The starting design was a nanobody modelled against coenzyme PQQ synthesis protein D (PqqD) from Cyanobacteriota. All structures and binding effects described here, however plausible, were computed rather than measured.

Target sequence: MSLTTTISTNTTVVATPEQVSSDLAGESVILNLKTGMYFGLNEVGASIWNLLQQPRSVKDICDQILDQYEVESDQCEQDVLRLLNELVESDLIEIKDVATA

Starting nanobody: QVQLVESGGGLVQAGGSLRLSCAASGYPISYYTVGWYRQAPGKERELVAGITSTGMMTYYADSVKGRFTISRDNAKNTVYLQMNSLKPEDTAVYYCAAERDDEPGTLYWGQGTQVTVSS

This is the structural model for those sequences.
């Protein structure tokens, strides 16, 4: 049984190299090259995904999404964390949390 | 607990289309990540498509990419699977299943709807 890694606001994440993605009218389409699974992200999800093409902290992601969209900060953080957890479970992002210790 | 009923299955010729519906009752479907699964005779049940509770992310198996589209309509408490360019290999019983973010690993299943694609 492996330990589950907890994503927090100071966690750093980045898209795995083992995927290919493309922009489709402001949305993203992603193919996981290891699993063959195909993913779609809506406009907000695509904005988050585009930030993840470079290492980003969760806080940085939230700050940038809040700057782009009229949402409350608590809701933004919850939605960002939900999406990031889904991306981890789908093997689309890597956690780079070693520098925060 | 949420109750799910699938509909929209049937017999269709190869190349045709069907739209499956997964109607929820008891709880708002908006609380759930919903997946469509299928099981052909003698095979394991496999995930075909999924949509997260927020609707931000959708999932598809490689075998259906570009042909199937999952969507949700929370006002109708329903999740849909639009199936285009159907192939005989798509013949199976299709089930929807729902999972809450705060109950990971617990799936609530419908009874299934048969899809048969003739050549």
């Amino acid at each position: 049984m492996s330990l589950t890694t907890t994503i927090s606001t100071n966690t750093t994440v980045v898209a795995t190299p083992e995927q290919v993605s493309s922009d489709l009218a402001g949305e993203s389409v992603i193919l996981n090259l290891k699993t063959g699974m195909y993913f779609g992200l809506n406009e907000v999800g695509a904005s988050i995904w585009n930030l993840l093409q470079q290492p980003r902290s969760v806080k940085d992601i939230c700050d940038q999404i809040l700057d782009q969209y009229e949402v409350e900060s608590d809701q933004c953080e919850q939605d960002v964390l939900r999406l990031l957890n889904e991306l981890v479970e789908s093997d689309l992002i890597e956690i780079k949390d070693v520098a925060t210790a | 607990q949420v109750q799910l009923v699938e509909s929209g299955g049937g017999l269709v010729q190869a190349g045709g289309s069907l739209r499956l519906s997964c109607a929820a009752s008891g709880y708002p479907i908006s609380y759930y990540t919903v997946g469509w699964y299928r099981q052909a005779p003698g095979k394991e049940r496999e995930l075909v498509a999924g949509i997260t509770s927020t609707g931000m992310m959708t999932y598809y198996a490689d075998s259906v990419k570009g042909r199937f589209t999952i969507s949700r309509d929370n006002a109708k408490n329903t999740v849909y699977l639009q199936m285009n360019s159907l192939k005989p290999e798509d013949t199976a019983v299709y089930y929807c299943a729902a999972e809450r973010d705060d109950e990971p690993g617990t799936l609530y299943w419908g009874q299934g709807t048969q899809v048969t694609v003739s050549s």

Residues are numbered sequentially along each chain, without an antibody numbering scheme.

The nanobody sat mainly on its CDR2 and the adjoining framework. Its Met56, Thr58 and Tyr60 made backbone-to-backbone hydrogen bonds with the target's Asn42, Gly40 and Tyr38, like a strand joining a sheet. Nanobody Met56 and Met57 reached toward a target helix carrying Asp79, Arg82, Leu83 and Glu86, against which Thr52 and Thr54 also rested. Farther along, nanobody Tyr59 and Lys65 lay against the target's strand, while Asp101 in CDR3 formed a salt bridge with target Arg82.

Mutated positions below always belong to the nanobody. Each variant was built on, and compared with, the current lead, meaning the best design up to that point.

## Variant 1: Thr52Ser, Gly55Lys and Met57Phe

Thr52 had rested on target Glu86, Gly55 had grazed Asn42, and Met57 had lain against Phe39, Leu41, Leu83 and Glu86. According to the structural model, Thr52Ser, Gly55Lys and Met57Phe together decreased binding. No reliable pose emerged. A rigid ring may have fitted poorly where flexible methionine had been, but no single mutation could be blamed.

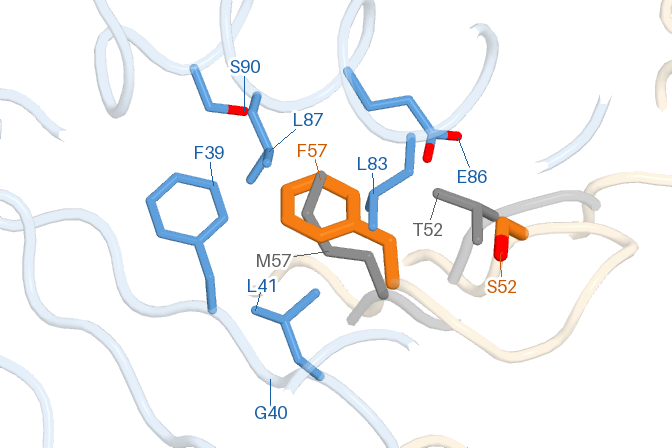
Met57Phe and Thr52Ser near target Phe39, Leu41, Leu83 and Glu86, with old side chains in gray, new ones in orange and target residues in blue. Throughout, dashed lines are the polar contacts of just the one model drawn; the discussion ignores those that don't recur across predictions.

## Variant 2: Gly55Leu

Gly55Leu put a branched hydrophobic side chain on a residue that had only brushed target Asn42. If this mutation were made, binding would probably be severely compromised. The model could not place the variant with confidence. Glycine permits backbone angles that most residues resist, so leucine may have strained the loop.

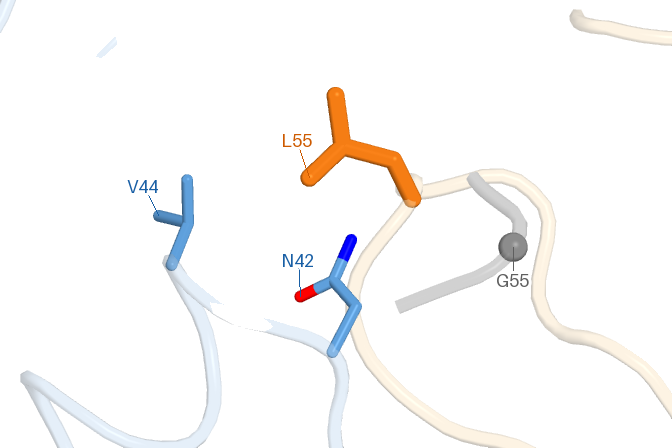
Gly55Leu near target Asn42 and Val44.

## Variant 3: Thr58Asp

Thr58 had paired its backbone with target Gly40. For the Thr58Asp variant, we'd expect binding to be much weaker than the current lead's. Its pose was uncertain. Although aspartate has the same backbone groups, it favors strands far less than threonine does, which may have undermined the pairing.

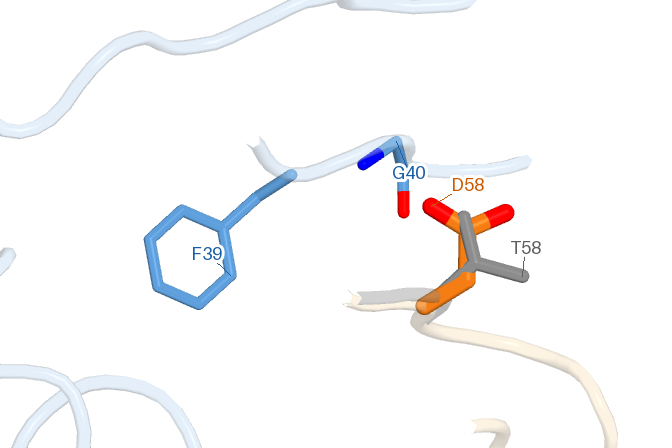
Thr58Asp, laid onto the earlier design's pose, beside target Phe39 and Gly40.

## Variant 4: Asp101Glu

Asp101Glu lengthened the side chain that had formed the salt bridge with target Arg82, close to the like-charged Glu86. In the model, it left binding essentially unaffected. Glu101 made only glancing contact with Arg82, and the repulsive approach to Glu86 was gone. Either these changes offset each other or the salt bridge had contributed little.

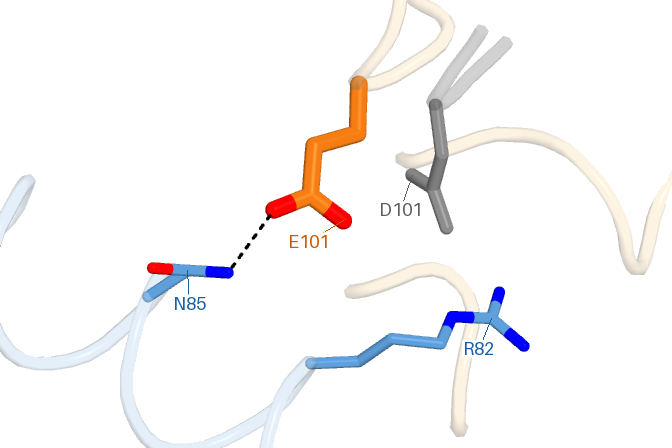
Asp101Glu near target Arg82 and Asn85.

## Variant 5: Thr54Val

Thr54 had leaned on target Arg82. With Thr54Val, binding would probably be impaired. No dependable pose was found. Valine has nearly threonine's shape but carries a methyl in place of the hydroxyl, so the result suggested that the polar group mattered, either to the loop itself or beside the charged helix.

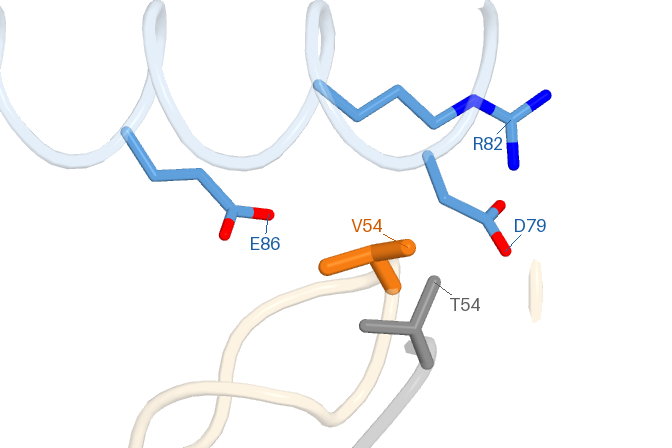
Thr54Val near target Asp79, Arg82 and Glu86.

## Variant 6: Gly55Asp, Met56Leu and Tyr59Trp

Gly55 had skimmed target Asn42, Met56 had touched Asn42, Asp79 and Leu83, and Tyr59 had covered Met37 and Phe39. With Gly55Asp, Met56Leu and Tyr59Trp, we'd expect weaker binding than the current lead's.

Asp55 made a backbone hydrogen bond to Asn42. Leu56 kept its backbone pairing and Leu83 contact, but traded packing on Asn42 and Asp79 for Val44. Trp59 retained tyrosine's partners, and nanobody Asp101 settled against Arg82. These contacts did not explain the decline.

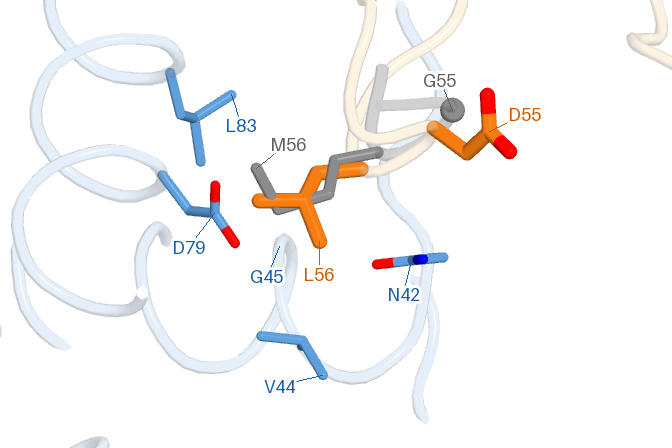
Met56Leu and Gly55Asp near target Asn42, Val44, Asp79 and Leu83.

## Variant 7: Met56Trp

Met56Trp enlarged the side chain that had lain among target Asn42, Asp79 and Leu83. According to the structural model, binding stayed about the same. Trp56 kept those contacts and the backbone bond while reaching Val44, Ile48 and Val80. Nanobody Met57 also gained Leu87, and Asp101 packed against Arg82. The hydrophobic pocket apparently had room for an indole ring, but more contact did not by itself bring a predicted gain.

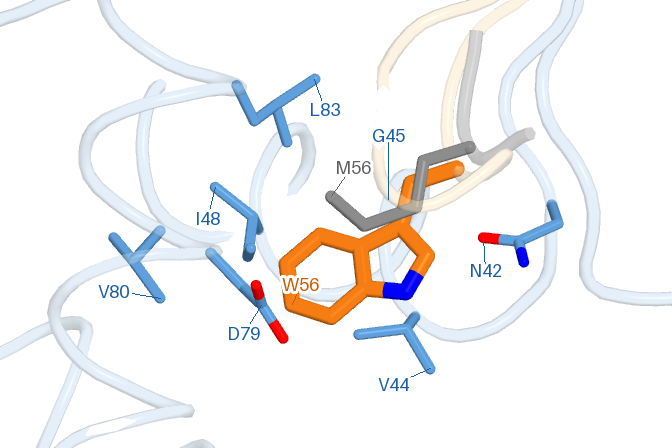
Met56Trp among target Asn42, Val44, Ile48, Asp79, Val80 and Leu83.

## Variant 8: Thr33Ile, Thr52Arg and Gly55Leu

Thr33 in CDR1 had lightly touched target Glu86, Thr52 had pressed against it, and Gly55 had grazed Asn42. If Thr33Ile, Thr52Arg and Gly55Leu were made, binding would probably suffer greatly. The pose was unresolved. Gly55Leu alone had been similarly damaging, so this variant said little about whether arginine could pair usefully with Glu86.

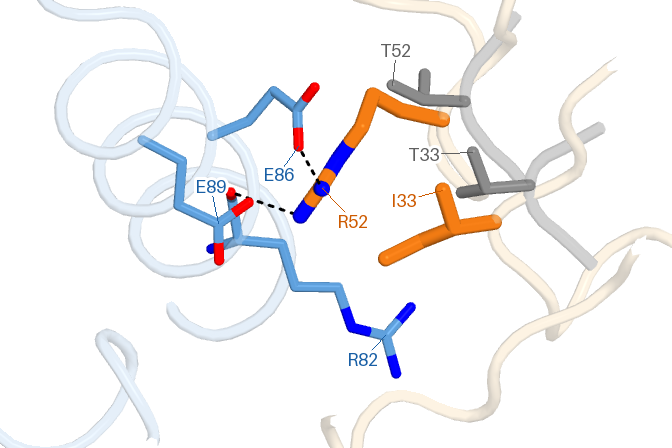
Thr52Arg and Thr33Ile near target Arg82, Glu86 and Glu89.

## Variant 9: Gly55Ser

Gly55Ser added a small polar side chain where glycine had just reached target Asn42. We'd expect this variant to bind more strongly than the current lead. Ser55 still only grazed Asn42, so its contacts offered no explanation. Serine may have steadied the loop without the bulk of leucine. This variant became the current lead.

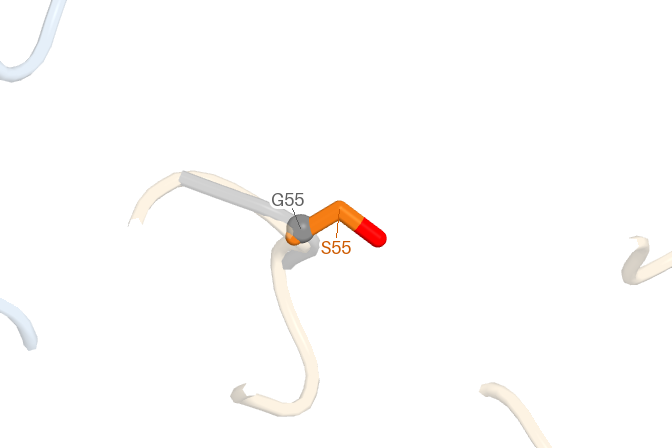
Gly55Ser, with no target residue close enough to be drawn.

## Variant 10: Tyr59Leu

Tyr59 had lain across target Met37 and Phe39. The model indicated that Tyr59Leu decreased binding. Leu59 touched the same partners, leaving the cause unclear. Its branched shape may have suited this surface less well, even though hydrophobic residues generally pair well with methionine and phenylalanine.

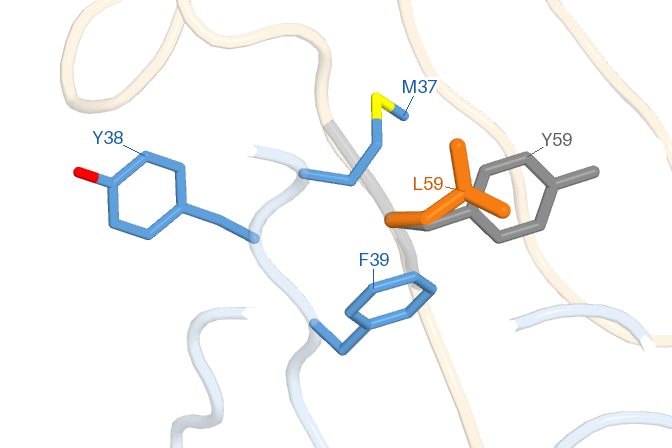
Tyr59Leu beside target Met37, Tyr38 and Phe39.

## Variant 11: Thr54Leu, Ser55Thr and Tyr59Val

In the current lead, Thr54 only brushed target Asp79 and Arg82, Ser55 skimmed Asn42, and Tyr59 covered Met37 and Phe39. If Thr54Leu, Ser55Thr and Tyr59Val were made, binding would probably be badly compromised. No trustworthy pose resulted. Losing the hydroxyl at 54 was a plausible contributor, given Thr54Val, but the mutations' effects could not be separated.

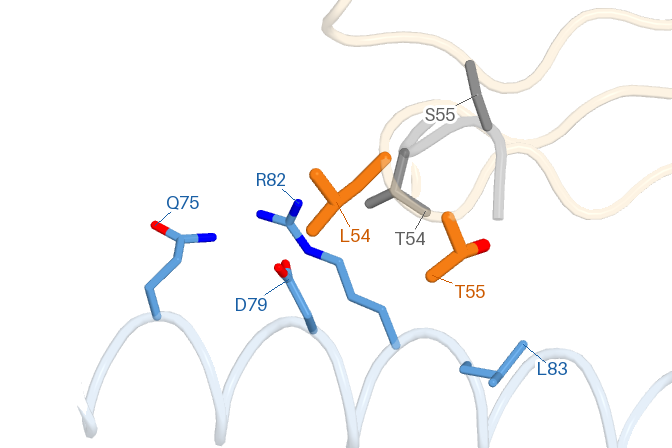
Thr54Leu and Ser55Thr, laid onto the earlier design's pose, near target Asp79, Arg82 and Leu83.

## Variant 12: Thr33Asp, Ser53Leu and Met56Trp

Thr33 had grazed target Glu86, Ser53 had lacked a consistent partner, and Met56 had touched Asn42, Asp79 and Leu83. For Thr33Asp, Ser53Leu and Met56Trp together, we'd expect stronger binding than the current lead's.

Trp56 again extended to Val44, Ile48 and Val80. Leu53 lay against Arg82, whose long carbon stem can support hydrophobic packing. Asp33 sat near the like-charged Glu86, while nanobody Asp101 no longer did. Nanobody Thr54 also settled on Asp79, and Asp62 on Gly36. Because Met56Trp had been neutral earlier, the gain may have come from the other mutations or from the combination. All three were carried forward in the new lead.

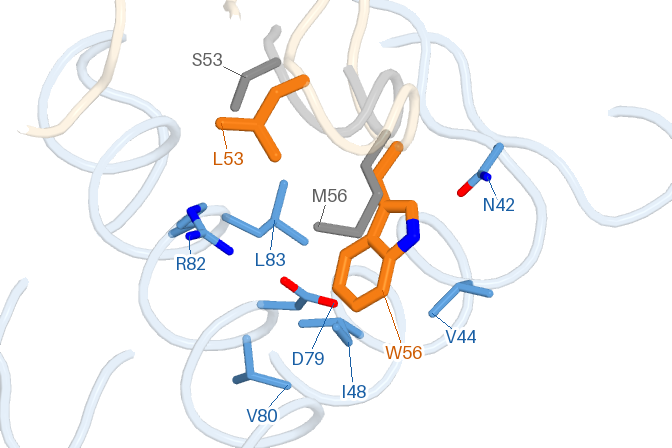
Met56Trp and Ser53Leu near target Val44, Ile48, Asp79, Val80, Arg82 and Leu83.

## Variant 13: Thr54Ala

Thr54Ala trimmed the side chain that now rested on target Asp79. According to the structural model, it sharply decreased binding. The variant could not be positioned reliably. Alanine lacks both the hydroxyl and the branching of threonine, so it may have given up polar interactions and packing together.

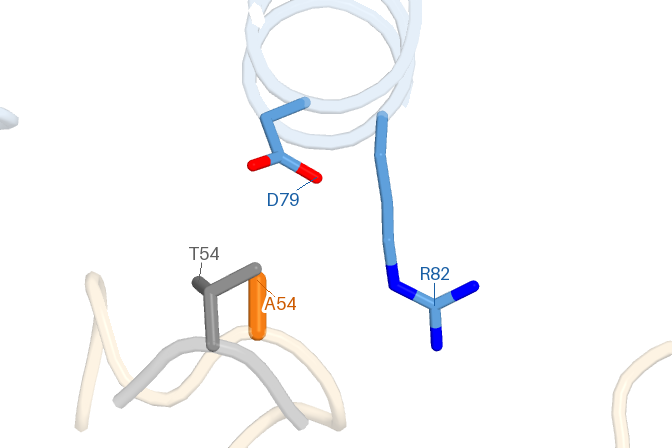
Thr54Ala near target Asp79 and Arg82.

## Variant 14: Ser55Leu

Ser55 had made only slight contact with target Asn42. With Ser55Leu, binding would probably be greatly reduced. The pose was again uncertain. Leucine had now fared poorly in place of both glycine and serine, suggesting that this part of the loop tolerated hydrophobic bulk badly despite hardly meeting the target.

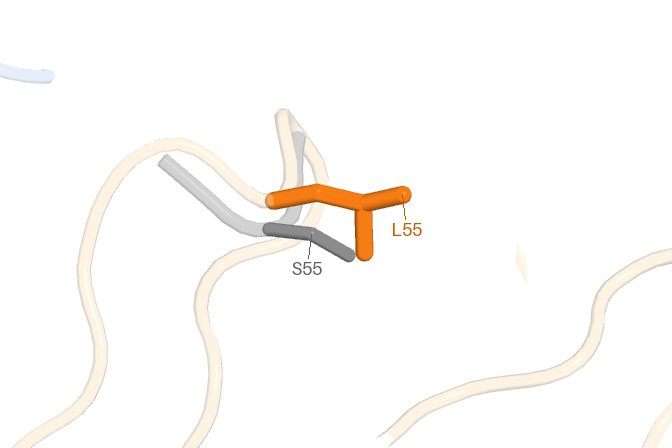
Ser55Leu, with no target residue near enough to be shown.

## Variant 15: Thr54Leu

Thr54Leu, this time alone, replaced the threonine lying against target Asp79. We'd expect far weaker binding than the current lead's. The pose held, and Leu54 still touched Asp79, but it offered only hydrocarbon to a charged neighbor. Smaller, similar-sized and larger nonpolar residues had all scored poorly here, pointing to threonine's hydroxyl as the likely common loss.

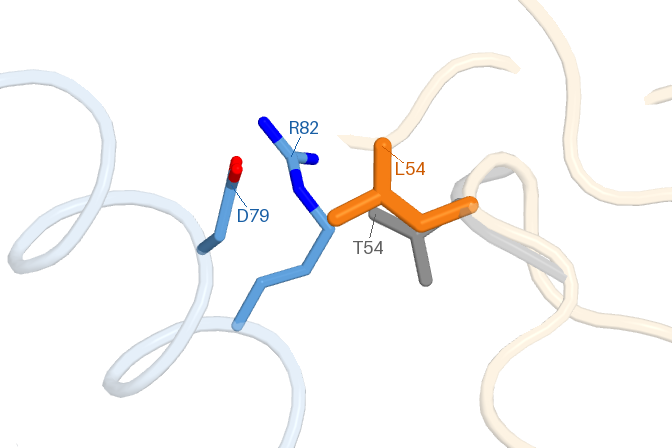
Thr54Leu near target Asp79 and Arg82.

## Variant 16: Tyr59Phe

Tyr59Phe removed the hydroxyl from the ring lying on target Met37 and Phe39. In the model, binding was essentially unchanged. Phe59 stayed on Phe39 and exchanged Met37 for Glu86. Neither the hydroxyl nor the Met37 contact appeared essential, and the current lead kept its tyrosine.

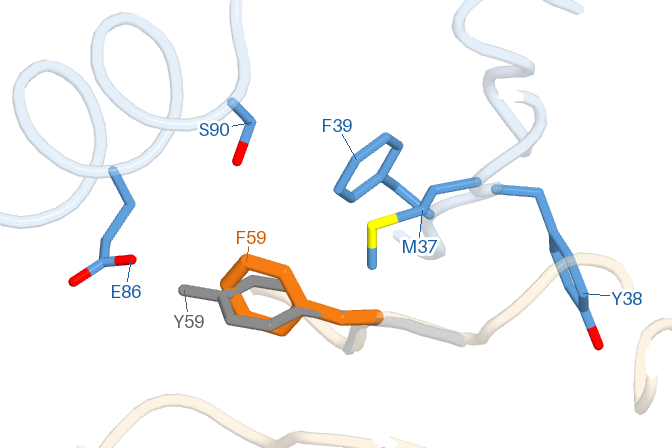
Tyr59Phe near target Met37, Phe39, Glu86 and Ser90.

## Variant 17: Tyr59Ser

Tyr59Ser removed the whole ring from its place against target Met37 and Phe39. If this mutation were made, binding would probably be improved. Ser59 touched only Phe39, so added packing at this position could not explain the gain. A small residue may have let the paired strands settle together, although size alone could not explain why leucine had fared worse than the aromatic rings. This variant became the current lead.

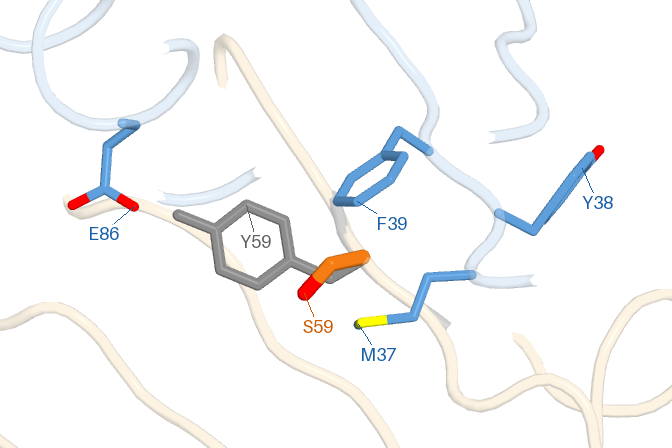
Tyr59Ser near target Met37, Tyr38, Phe39 and Glu86.

## What the target wanted

The best design overall was variant 17, carrying Thr33Asp, Ser53Leu, Gly55Ser, Met56Trp and Tyr59Ser. Its interface was modelled with confidence, and its predicted binding was far better than the starting design's.

Final nanobody: QVQLVESGGGLVQAGGSLRLSCAASGYPISYYDVGWYRQAPGKERELVAGITLTSWMTSYADSVKGRFTISRDNAKNTVYLQMNSLKPEDTAVYYCAAERDDEPGTLYWGQGTQVTVSS

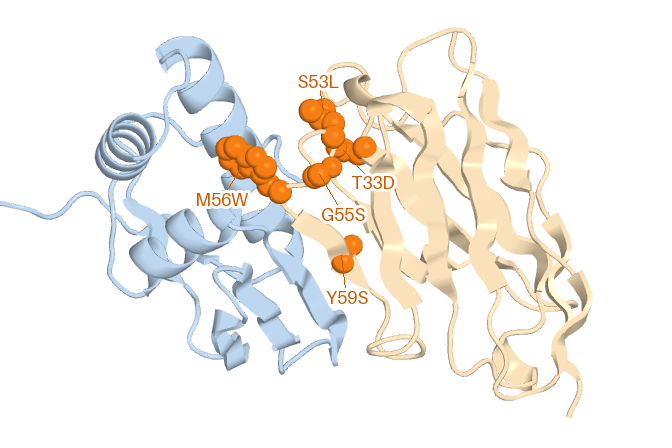
The whole final complex, with the target in pale blue, the nanobody in pale orange and the side chains that differ from the start as orange spheres.

The predictions favored a binder that paired its backbone at 56, 58 and 60 with target Asn42, Gly40 and Tyr38, and laid hydrophobic side chains alongside. Methionine or tryptophan at 56 suited the pocket by target Leu83, while Met57 covered Phe39, Leu41, Leu83 and Leu87. Threonine at 58 added its own hydrogen bond to the Gly40 backbone in the final design, and Tyr60 and Lys65 rested on target Tyr38.

Along the target's charged helix, the predictions favored threonine at binder position 54, beside Asp79, and accepted either acidic residue at 101, near Arg82. Thr52 remained against Glu86, though it was never changed alone. Leu53 and Asp33 were supported only as part of a combination. At both 55 and 59, small, polar serine was the preferred residue among those tried, with tyrosine and phenylalanine workable at 59.

The changes to avoid, according to the predictions, were nonpolar residues at 54, leucine at 55 or 59, and aspartate at 58. Preserving the backbone pairing and keeping small polar residues in the CDR2 loop appeared to matter more than adding contact surface.